# Design review: a minibinder for a snail C-type lectin domain

## The starting design

The target was a C-type lectin domain-containing protein from Biomphalaria glabrata, possibly represented here by a single domain.

Target sequence: MKYIQLQLIFLSLEILYLGGQRVNLQIKCRKFGYEMQTLRSATKCLSWNRDNVTFTEAKEHCEANGGFLATFKTEDEVALATTSKIWHFWVGLDDMQSQGMYRWHDDGTIAQNVKDIFKFQDMTRRPISADCASFMPSFSSHILTFCDTKAGFVCEIRAAS

The 63-residue starting minibinder: MNKRREYMEWLIDNMLSFLLEKGKVKSEERKQEIKKLLLDYVDKNGYEPTEEFSKEFMRKVAA

This is the structural model for those sequences.
Amino acid sequence: MKYIQLQLIFLSLEILYLGGQRVNLQIKCRKFGYEMQTLRSATKCLSWNRDNVTFTEAKEHCEANGGFLATFKTEDEVALATTSKIWHFWVGLDDMQSQGMYRWHDDGTIAQNVKDIFKFQDMTRRPISADCASFMPSFSSHILTFCDTKAGFVCEIRAAS
Amino acid sequence: MNKRREYMEWLIDNMLSFLLEKGKVKSEERKQEIKKLLLDYVDKNGYEPTEEFSKEFMRKVAA
């Protein structure tokens, strides 16, 4: 069997696998009443919640549905978050483990380029104890605030990886 | 000193500085006037960035 034929076989298997993952995500989204959004960077399954709750309450709610507090890392993801009618909502980002090291909830990675995330907050003068991130659509930016603040929240479900 | 008040002052200052850069707040003097009014507001109403605080913030900026 020629090397090119093996490459085509592997590509076909990848296409079938990715198609199955998309269908499974669609089923999961519909089951939970989540909105499916296709972006250049990712396909996201999101639930936009106006109920004002603490960060921990929001996180627990999202996890109960097999998801997590939504993350908005790329420009197209931030643009999507900016379209929200929710004034202020919790997202999956915090530095509770170590101040100044902001961890994304979806993959546990430490955020880079903090200025691009918190576009208007002066993080060099940040008060202690404001460890949880939310998003303000009016400013197209994350903000850092106290974790017991009451805010809306966004849950995300992702295909298994 | 009240850590929550310190946070709100920091947040208000950052929000107003951003709007000053965008030309929606016309001067540093106007920024300081609005900052004082918003600090008076949070002293009376609580030290959280609530939806009601956000409405008050935008009303003061527009005035």

Helix 1 of the binder supplied most of the interface. Its Arg4 and Tyr7 lay by the target's Phe146, its Trp10 and Asn14 along the target's Phe120 to Pro127 stretch, and its Met15, Phe18 and Leu19 against the target's Phe139. The binder's loop residue Pro49 met the target's His88, while helix 3 rested on the target's Trp87.

All structures and outcomes here came from computation, and none from an assay. Each variant was built on and compared with the reference, the best design up to that point.

## Along helix 1

Predicted binding after Y7S and E48V was greatly reduced. The binder's Tyr7 had contacted the target's Pro127, Ala130, Leu144, Thr145 and Phe146, hydrogen bonding to Thr145 and the Leu144 backbone, whereas binder Glu48 only grazed target Thr149 and Lys150. The variant could not be placed reliably on the target. Losing the well-connected ring was the likelier cause, though the edits were not separated.

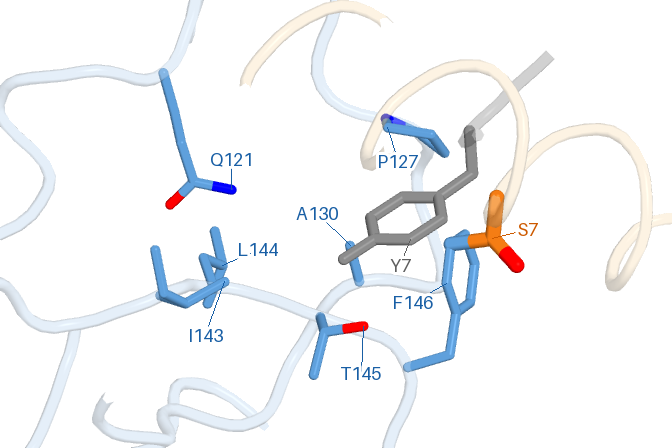
Y7S near the target's Pro127, Leu144, Thr145 and Phe146, with the old side chain gray, the new one orange and target residues blue. The close-ups each come from a single predicted structure, whose polar contacts are dashed; a bond that most other predictions lack is treated as absent in the text.

The mutant with R4W and F18Y showed diminished predicted binding. Binder Trp4 kept the arginine's contact with target Phe146 but gave up its salt bridge to Asp148. Binder Tyr18 touched target Phe120 and Phe139 as the phenylalanine had, while adding a hydroxyl to a nonpolar patch. Either edit could have been responsible.

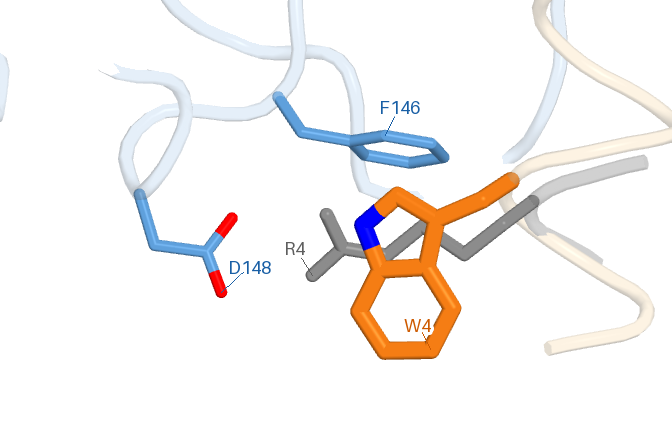
R4W beside the target's Phe146 and Asp148.

M15R was classed as affinity-neutral in the prediction. The binder's methionine had lain against target Phe120, Met136 and Phe139. Arginine kept both aromatic contacts, lost Met136 and hydrogen bonded to the Phe139 backbone, while binder Phe18 and Leu19 came away from Phe139. Gains and losses apparently balanced, and the starting design remained the reference.

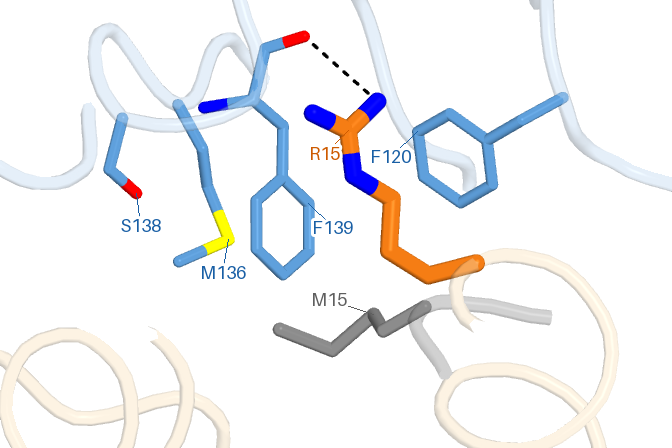
M15R among the target's Phe120, Met136 and Phe139.

N14D was predicted to be beneficial for binding. Like the asparagine, the binder's new aspartate touched target Phe120 and Gln121 and hydrogen bonded to the Asp122 backbone, but it also formed a salt bridge with Arg125. Adding a complementary charge without changing shape probably explained the gain. This variant became the reference.

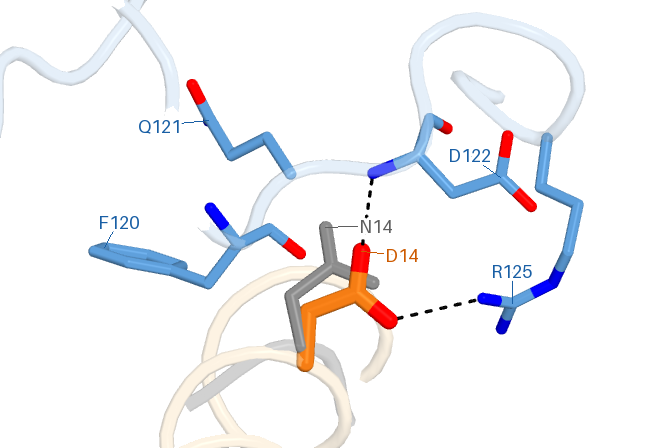
N14D with the target's Phe120, Gln121, Asp122 and Arg125.

Together, Y7V and T50Y sharply lowered predicted affinity. Binder Val7 reached only target Pro127 and Phe146, losing the tyrosine's contacts with Ile128, Ala130 and Thr145 and its bond to the Leu144 backbone. Binder position 50 was marginal both before and after, brushing target His88, Thr149 and Lys150 as threonine and Trp87 as tyrosine. Suspicion again fell on position 7, without proof.

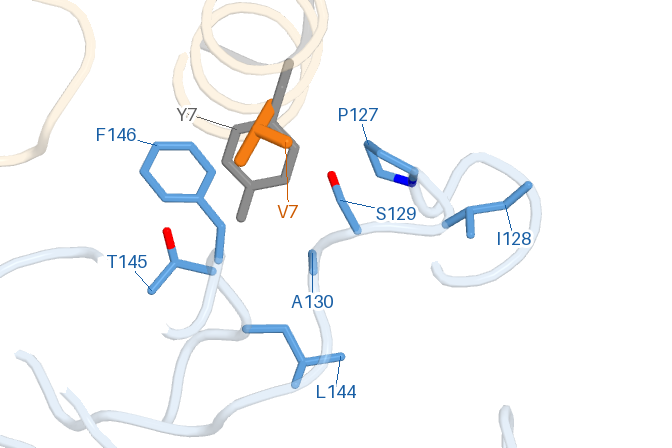
Y7V near the target's Pro127, Ala130, Leu144, Thr145 and Phe146.

## The Trp87 patch and the helix 1 aromatics

Carrying S54Y, the binder was expected to attach about as firmly as the reference. Its serine had touched only target Trp87, whereas tyrosine also reached Met136 and hydrogen bonded to Ser138. Helix 1 meanwhile lost contact with target Ile128 and gained some with Leu144 and Arg125. The larger footprint brought no clear benefit, and the edit was set aside.

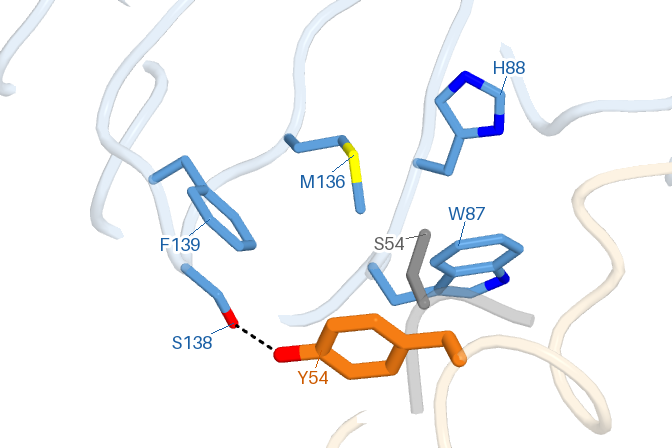
S54Y beside the target's Trp87, Met136 and Ser138.

Modelled binding after Y7M and E51S fell a long way. Binder Met7 touched target Pro127, Thr145 and Phe146 but could not replace the tyrosine's hydrogen bond to the Leu144 backbone. Binder Ser51 stayed against target Trp87 but lost the glutamate's bond to that residue's backbone and its salt bridge to target Arg50. Both losses may have counted, although removal of Tyr7 was common to all the steep declines.

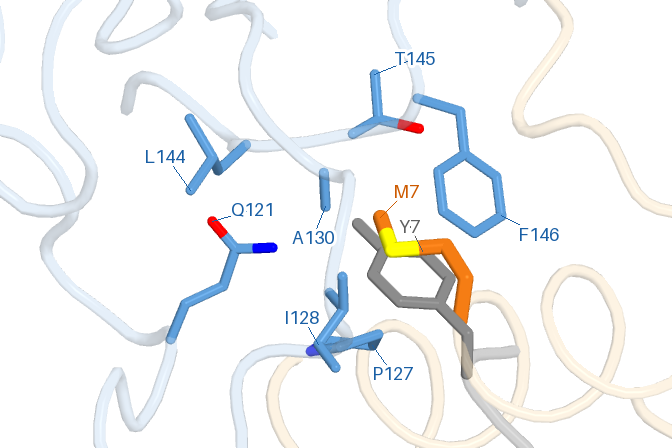
Y7M near the target's Pro127, Leu144, Thr145 and Phe146.

The P49F mutant had enhanced predicted binding. The binder's proline had contacted target His88, Ile143, Thr145 and Thr149, with a backbone hydrogen bond to His88. Phenylalanine gave up that bond and the threonines, kept His88 and Ile143, and reached Trp87 and Met136. Covering this largely hydrophobic patch with a ring plausibly outweighed the losses. The variant, holding N14D and P49F, became the reference.

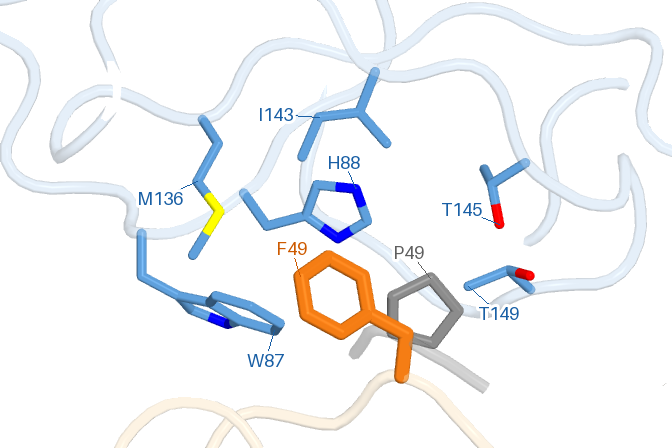
P49F among the target's Trp87, His88, Met136 and Ile143.

The pair W10Y and S54Y was classed as affinity-enhancing by the computation. Binder Tyr10 lost the tryptophan's contact with target Met123 but kept Gln121, Asp122, Arg125, Arg126 and Pro127, including the bond to the Asp122 backbone. Binder Tyr54 again added target Met136 and Ser138 to the serine's Trp87 contact. S54Y alone had been neutral, but that was before Phe49 arrived nearby, so neither edit could take sole credit. Both were carried into the new reference.

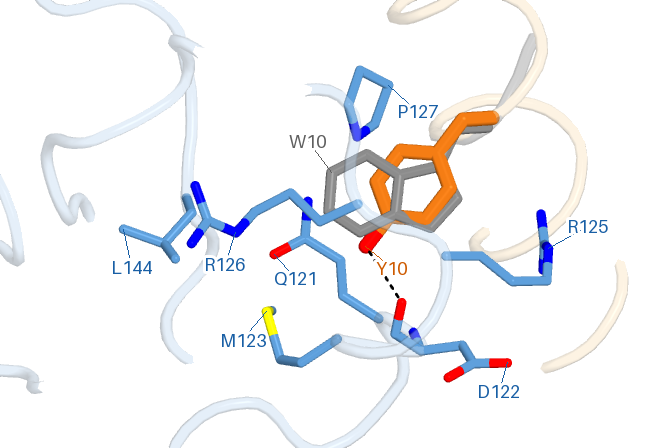
W10Y along the target's Gln121 to Pro127 stretch.

## The surface around Arg125 and Pro127

E6D was predicted to be neutral relative to this reference. The binder's glutamate had rested on target Pro127, which the shorter aspartate hardly reached. That contact seemed to contribute little, and the reference stood.

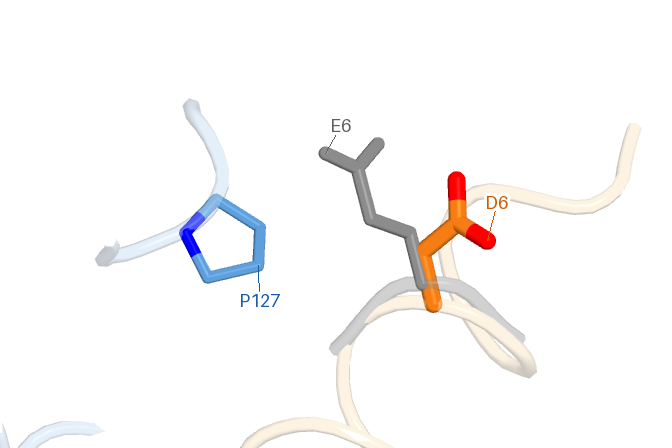
E6D next to the target's Pro127.

K3P with Y10V left predicted affinity essentially unchanged. Binder position 3 only skimmed target Phe146 as either lysine or proline. Binder Val10 kept Arg125 alone among the tyrosine's target partners, and the bond to the Asp122 backbone disappeared. The contacts did not explain why so large a loss was tolerated.

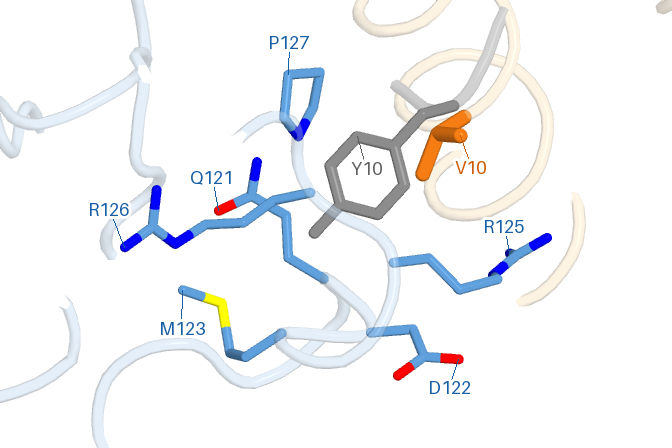
Y10V by the target's Asp122, Arg125 and Pro127.

Carrying Y10L alone, the binder was modelled to attach with roughly equal firmness. Leucine likewise touched only target Arg125, suggesting that the ring and its hydrogen bond were dispensable in this background. Neither aliphatic replacement was kept.

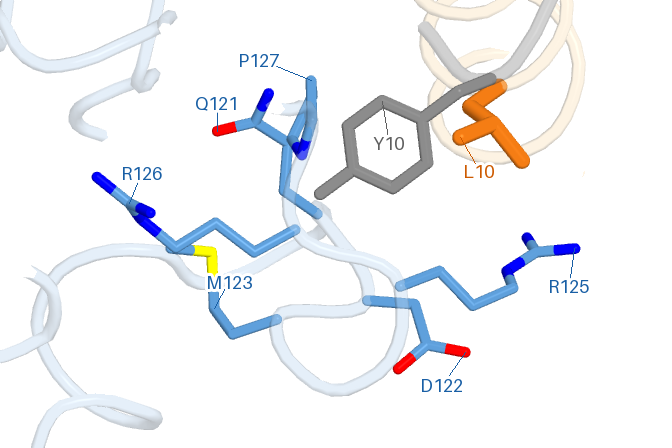
Y10L by the target's Asp122, Arg125 and Pro127.

## Around Trp87, Phe146 and Phe120

Predicted binding after Y54F was about the same. Binder Phe54 lost the hydrogen bond to target Ser138 but still touched it, kept Trp87 and Met136, and added Phe139. The hydroxyl appeared optional, and the reference retained tyrosine.

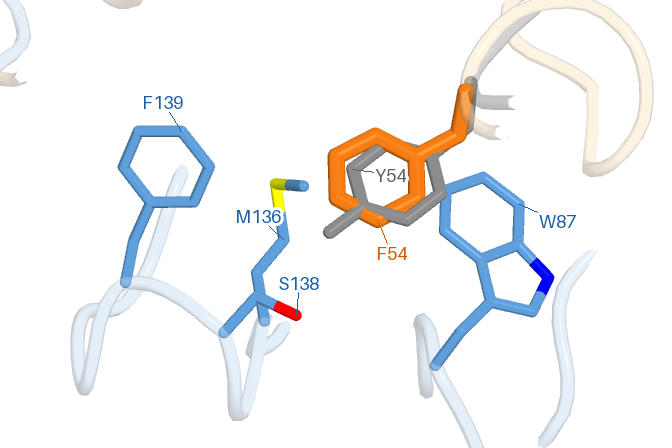
Y54F among the target's Trp87, Met136, Ser138 and Phe139.

The R4Y mutant preserved predicted binding. Binder Tyr4 stayed against target Phe146 and replaced the salt bridge to Asp148 with a hydrogen bond, while binder Lys3 also settled on Phe146. A positive charge therefore seemed unnecessary at position 4, although the edit earned no place in the reference.

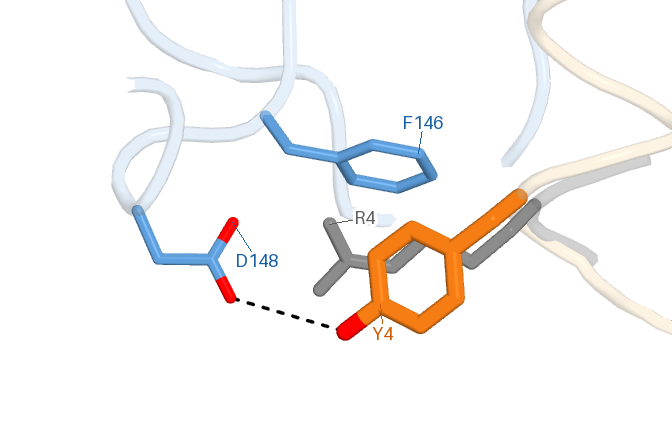
R4Y beside the target's Phe146 and Asp148.

R4Y combined with E51L was also classed as affinity-neutral in the model. Binder Tyr4 made the same contacts as in the previous variant, and binder Leu51 lay against target Trp87 as the glutamate had. Since R4Y alone was neutral, position 51 apparently did not need its charge here. The reference was unchanged.

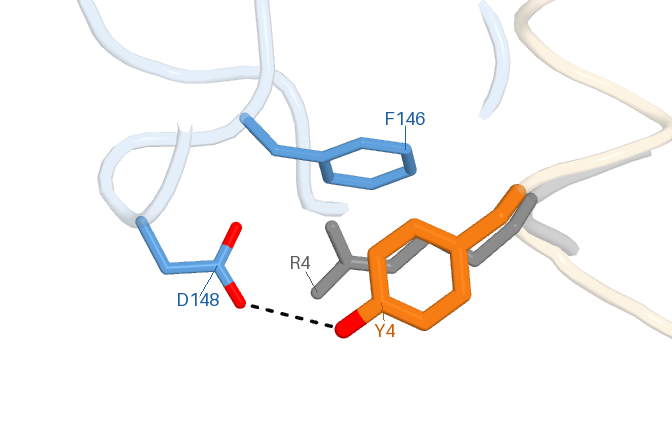
R4Y, from the variant also carrying E51L, with the target's Phe146 and Asp148.

E51D was predicted to be detrimental to binding. The binder's aspartate kept the Trp87 contact and added hydrogen bonds to target Asn52 and Trp87. Elsewhere, however, binder Tyr7 lost its contact with target Leu144 and its bond to Thr145, engaging Gln121 and Arg126 instead. The shorter acid may have pulled the binder into a less favorable position, and it was not kept.

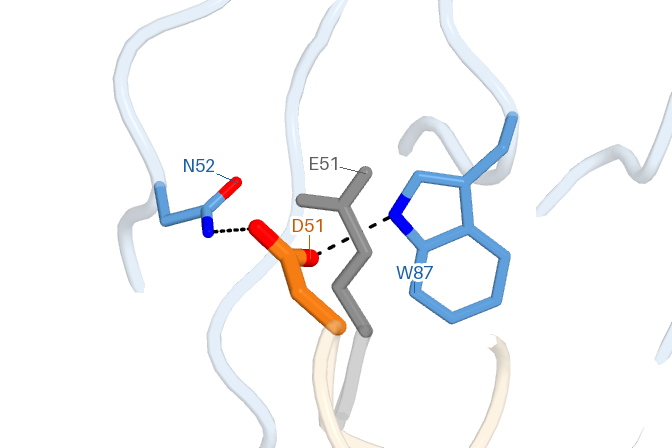
E51D with the target's Asn52 and Trp87.

E6L with Y54M kept predicted affinity near that of the reference. Binder Leu6 lost the glutamate's Pro127 contact and found no stable partner. Binder Met54 held target Trp87 and Met136 without the Ser138 bond, and binder Tyr10 drew away from target Gln121 and Asp122. This fitted the tolerance already seen at these positions, and neither edit was adopted.

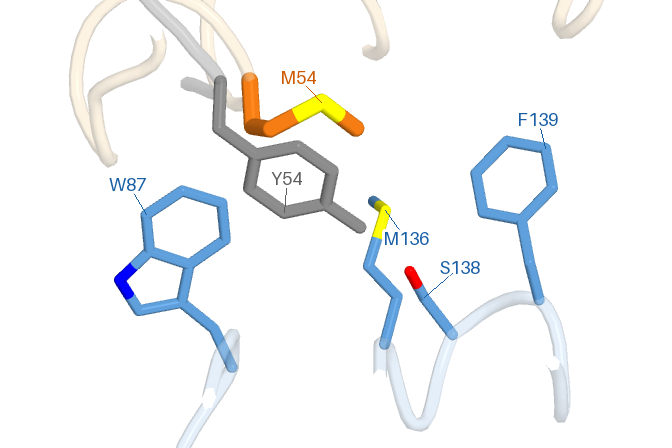
Y54M near the target's Trp87, Met136 and Ser138.

Carrying D14Y, the binder was expected to attach less firmly. Its tyrosine kept target Phe120 and Gln121, reached Ile143 and hydrogen bonded to the Lys119 backbone, but gave up the Arg125 salt bridge and the Asp122 backbone bond. Binder Met15 also lost target Phe120. The added bulk apparently could not make up for the aspartate's polar pairing.

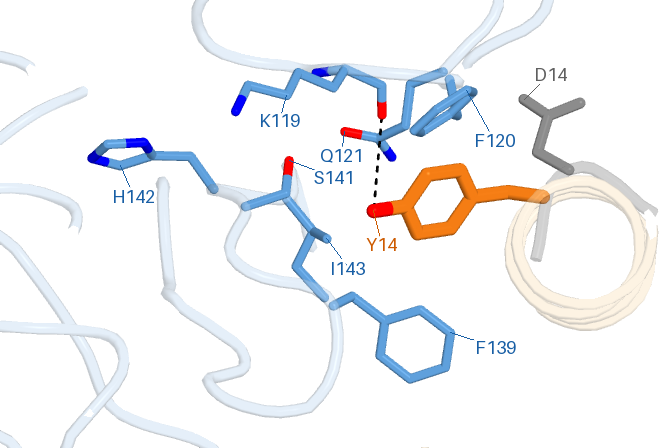
D14Y among the target's Lys119, Phe120, Gln121 and Ile143.

## What the target wants from a binder

The best design combined W10Y, N14D, P49F and S54Y. It had a confidently modelled interface and was predicted to bind far better than the starting design.

Final sequence: MNKRREYMEYLIDDMLSFLLEKGKVKSEERKQEIKKLLLDYVDKNGYEFTEEFYKEFMRKVAA

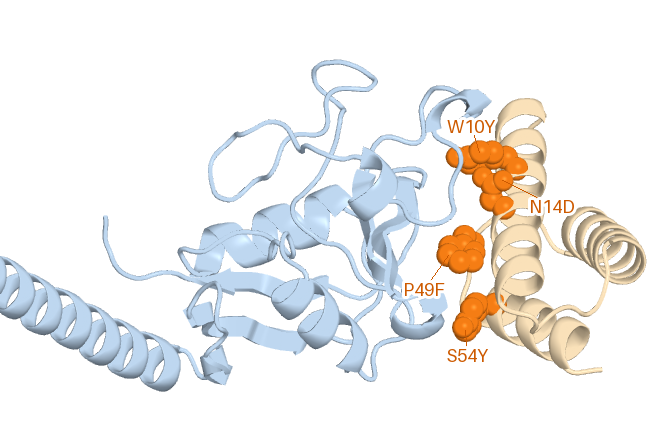
The final complex, with the target pale blue, the binder pale orange and the side chains that differ from the start as orange spheres.

The predictions most clearly favored a small acid at binder position 14, paired with the target's Arg125 and Asp122 backbone, and phenylalanine at position 49, covering the target's Trp87, His88, Met136 and Ile143. They also favored keeping Tyr7 against the target's Leu144 to Phe146 segment. Every variant without it fared far worse, though each carried a second edit.

Other binder positions allowed more freedom. Tyrosines at 10 and 54 helped when introduced together, yet position 10 then accepted leucine or valine, and position 54 accepted phenylalanine or methionine against the target's Trp87 and Met136. Position 4 took arginine or tyrosine beside the target's Phe146 and Asp148, position 51 took glutamate or leucine, and positions 3 and 6 seemed peripheral. The binder's Met15, Phe18 and Leu19 covered the target's Phe120 and Phe139 patch, with arginine tolerated at 15.

The predictions argued against replacing Tyr7, placing tyrosine at 14, shortening Glu51 to aspartate, or combining R4W with F18Y. Extra hydrogen bonds alone were a poor guide, and the predictions favored matching charge near the target's Arg125 and aromatic surface near its Trp87.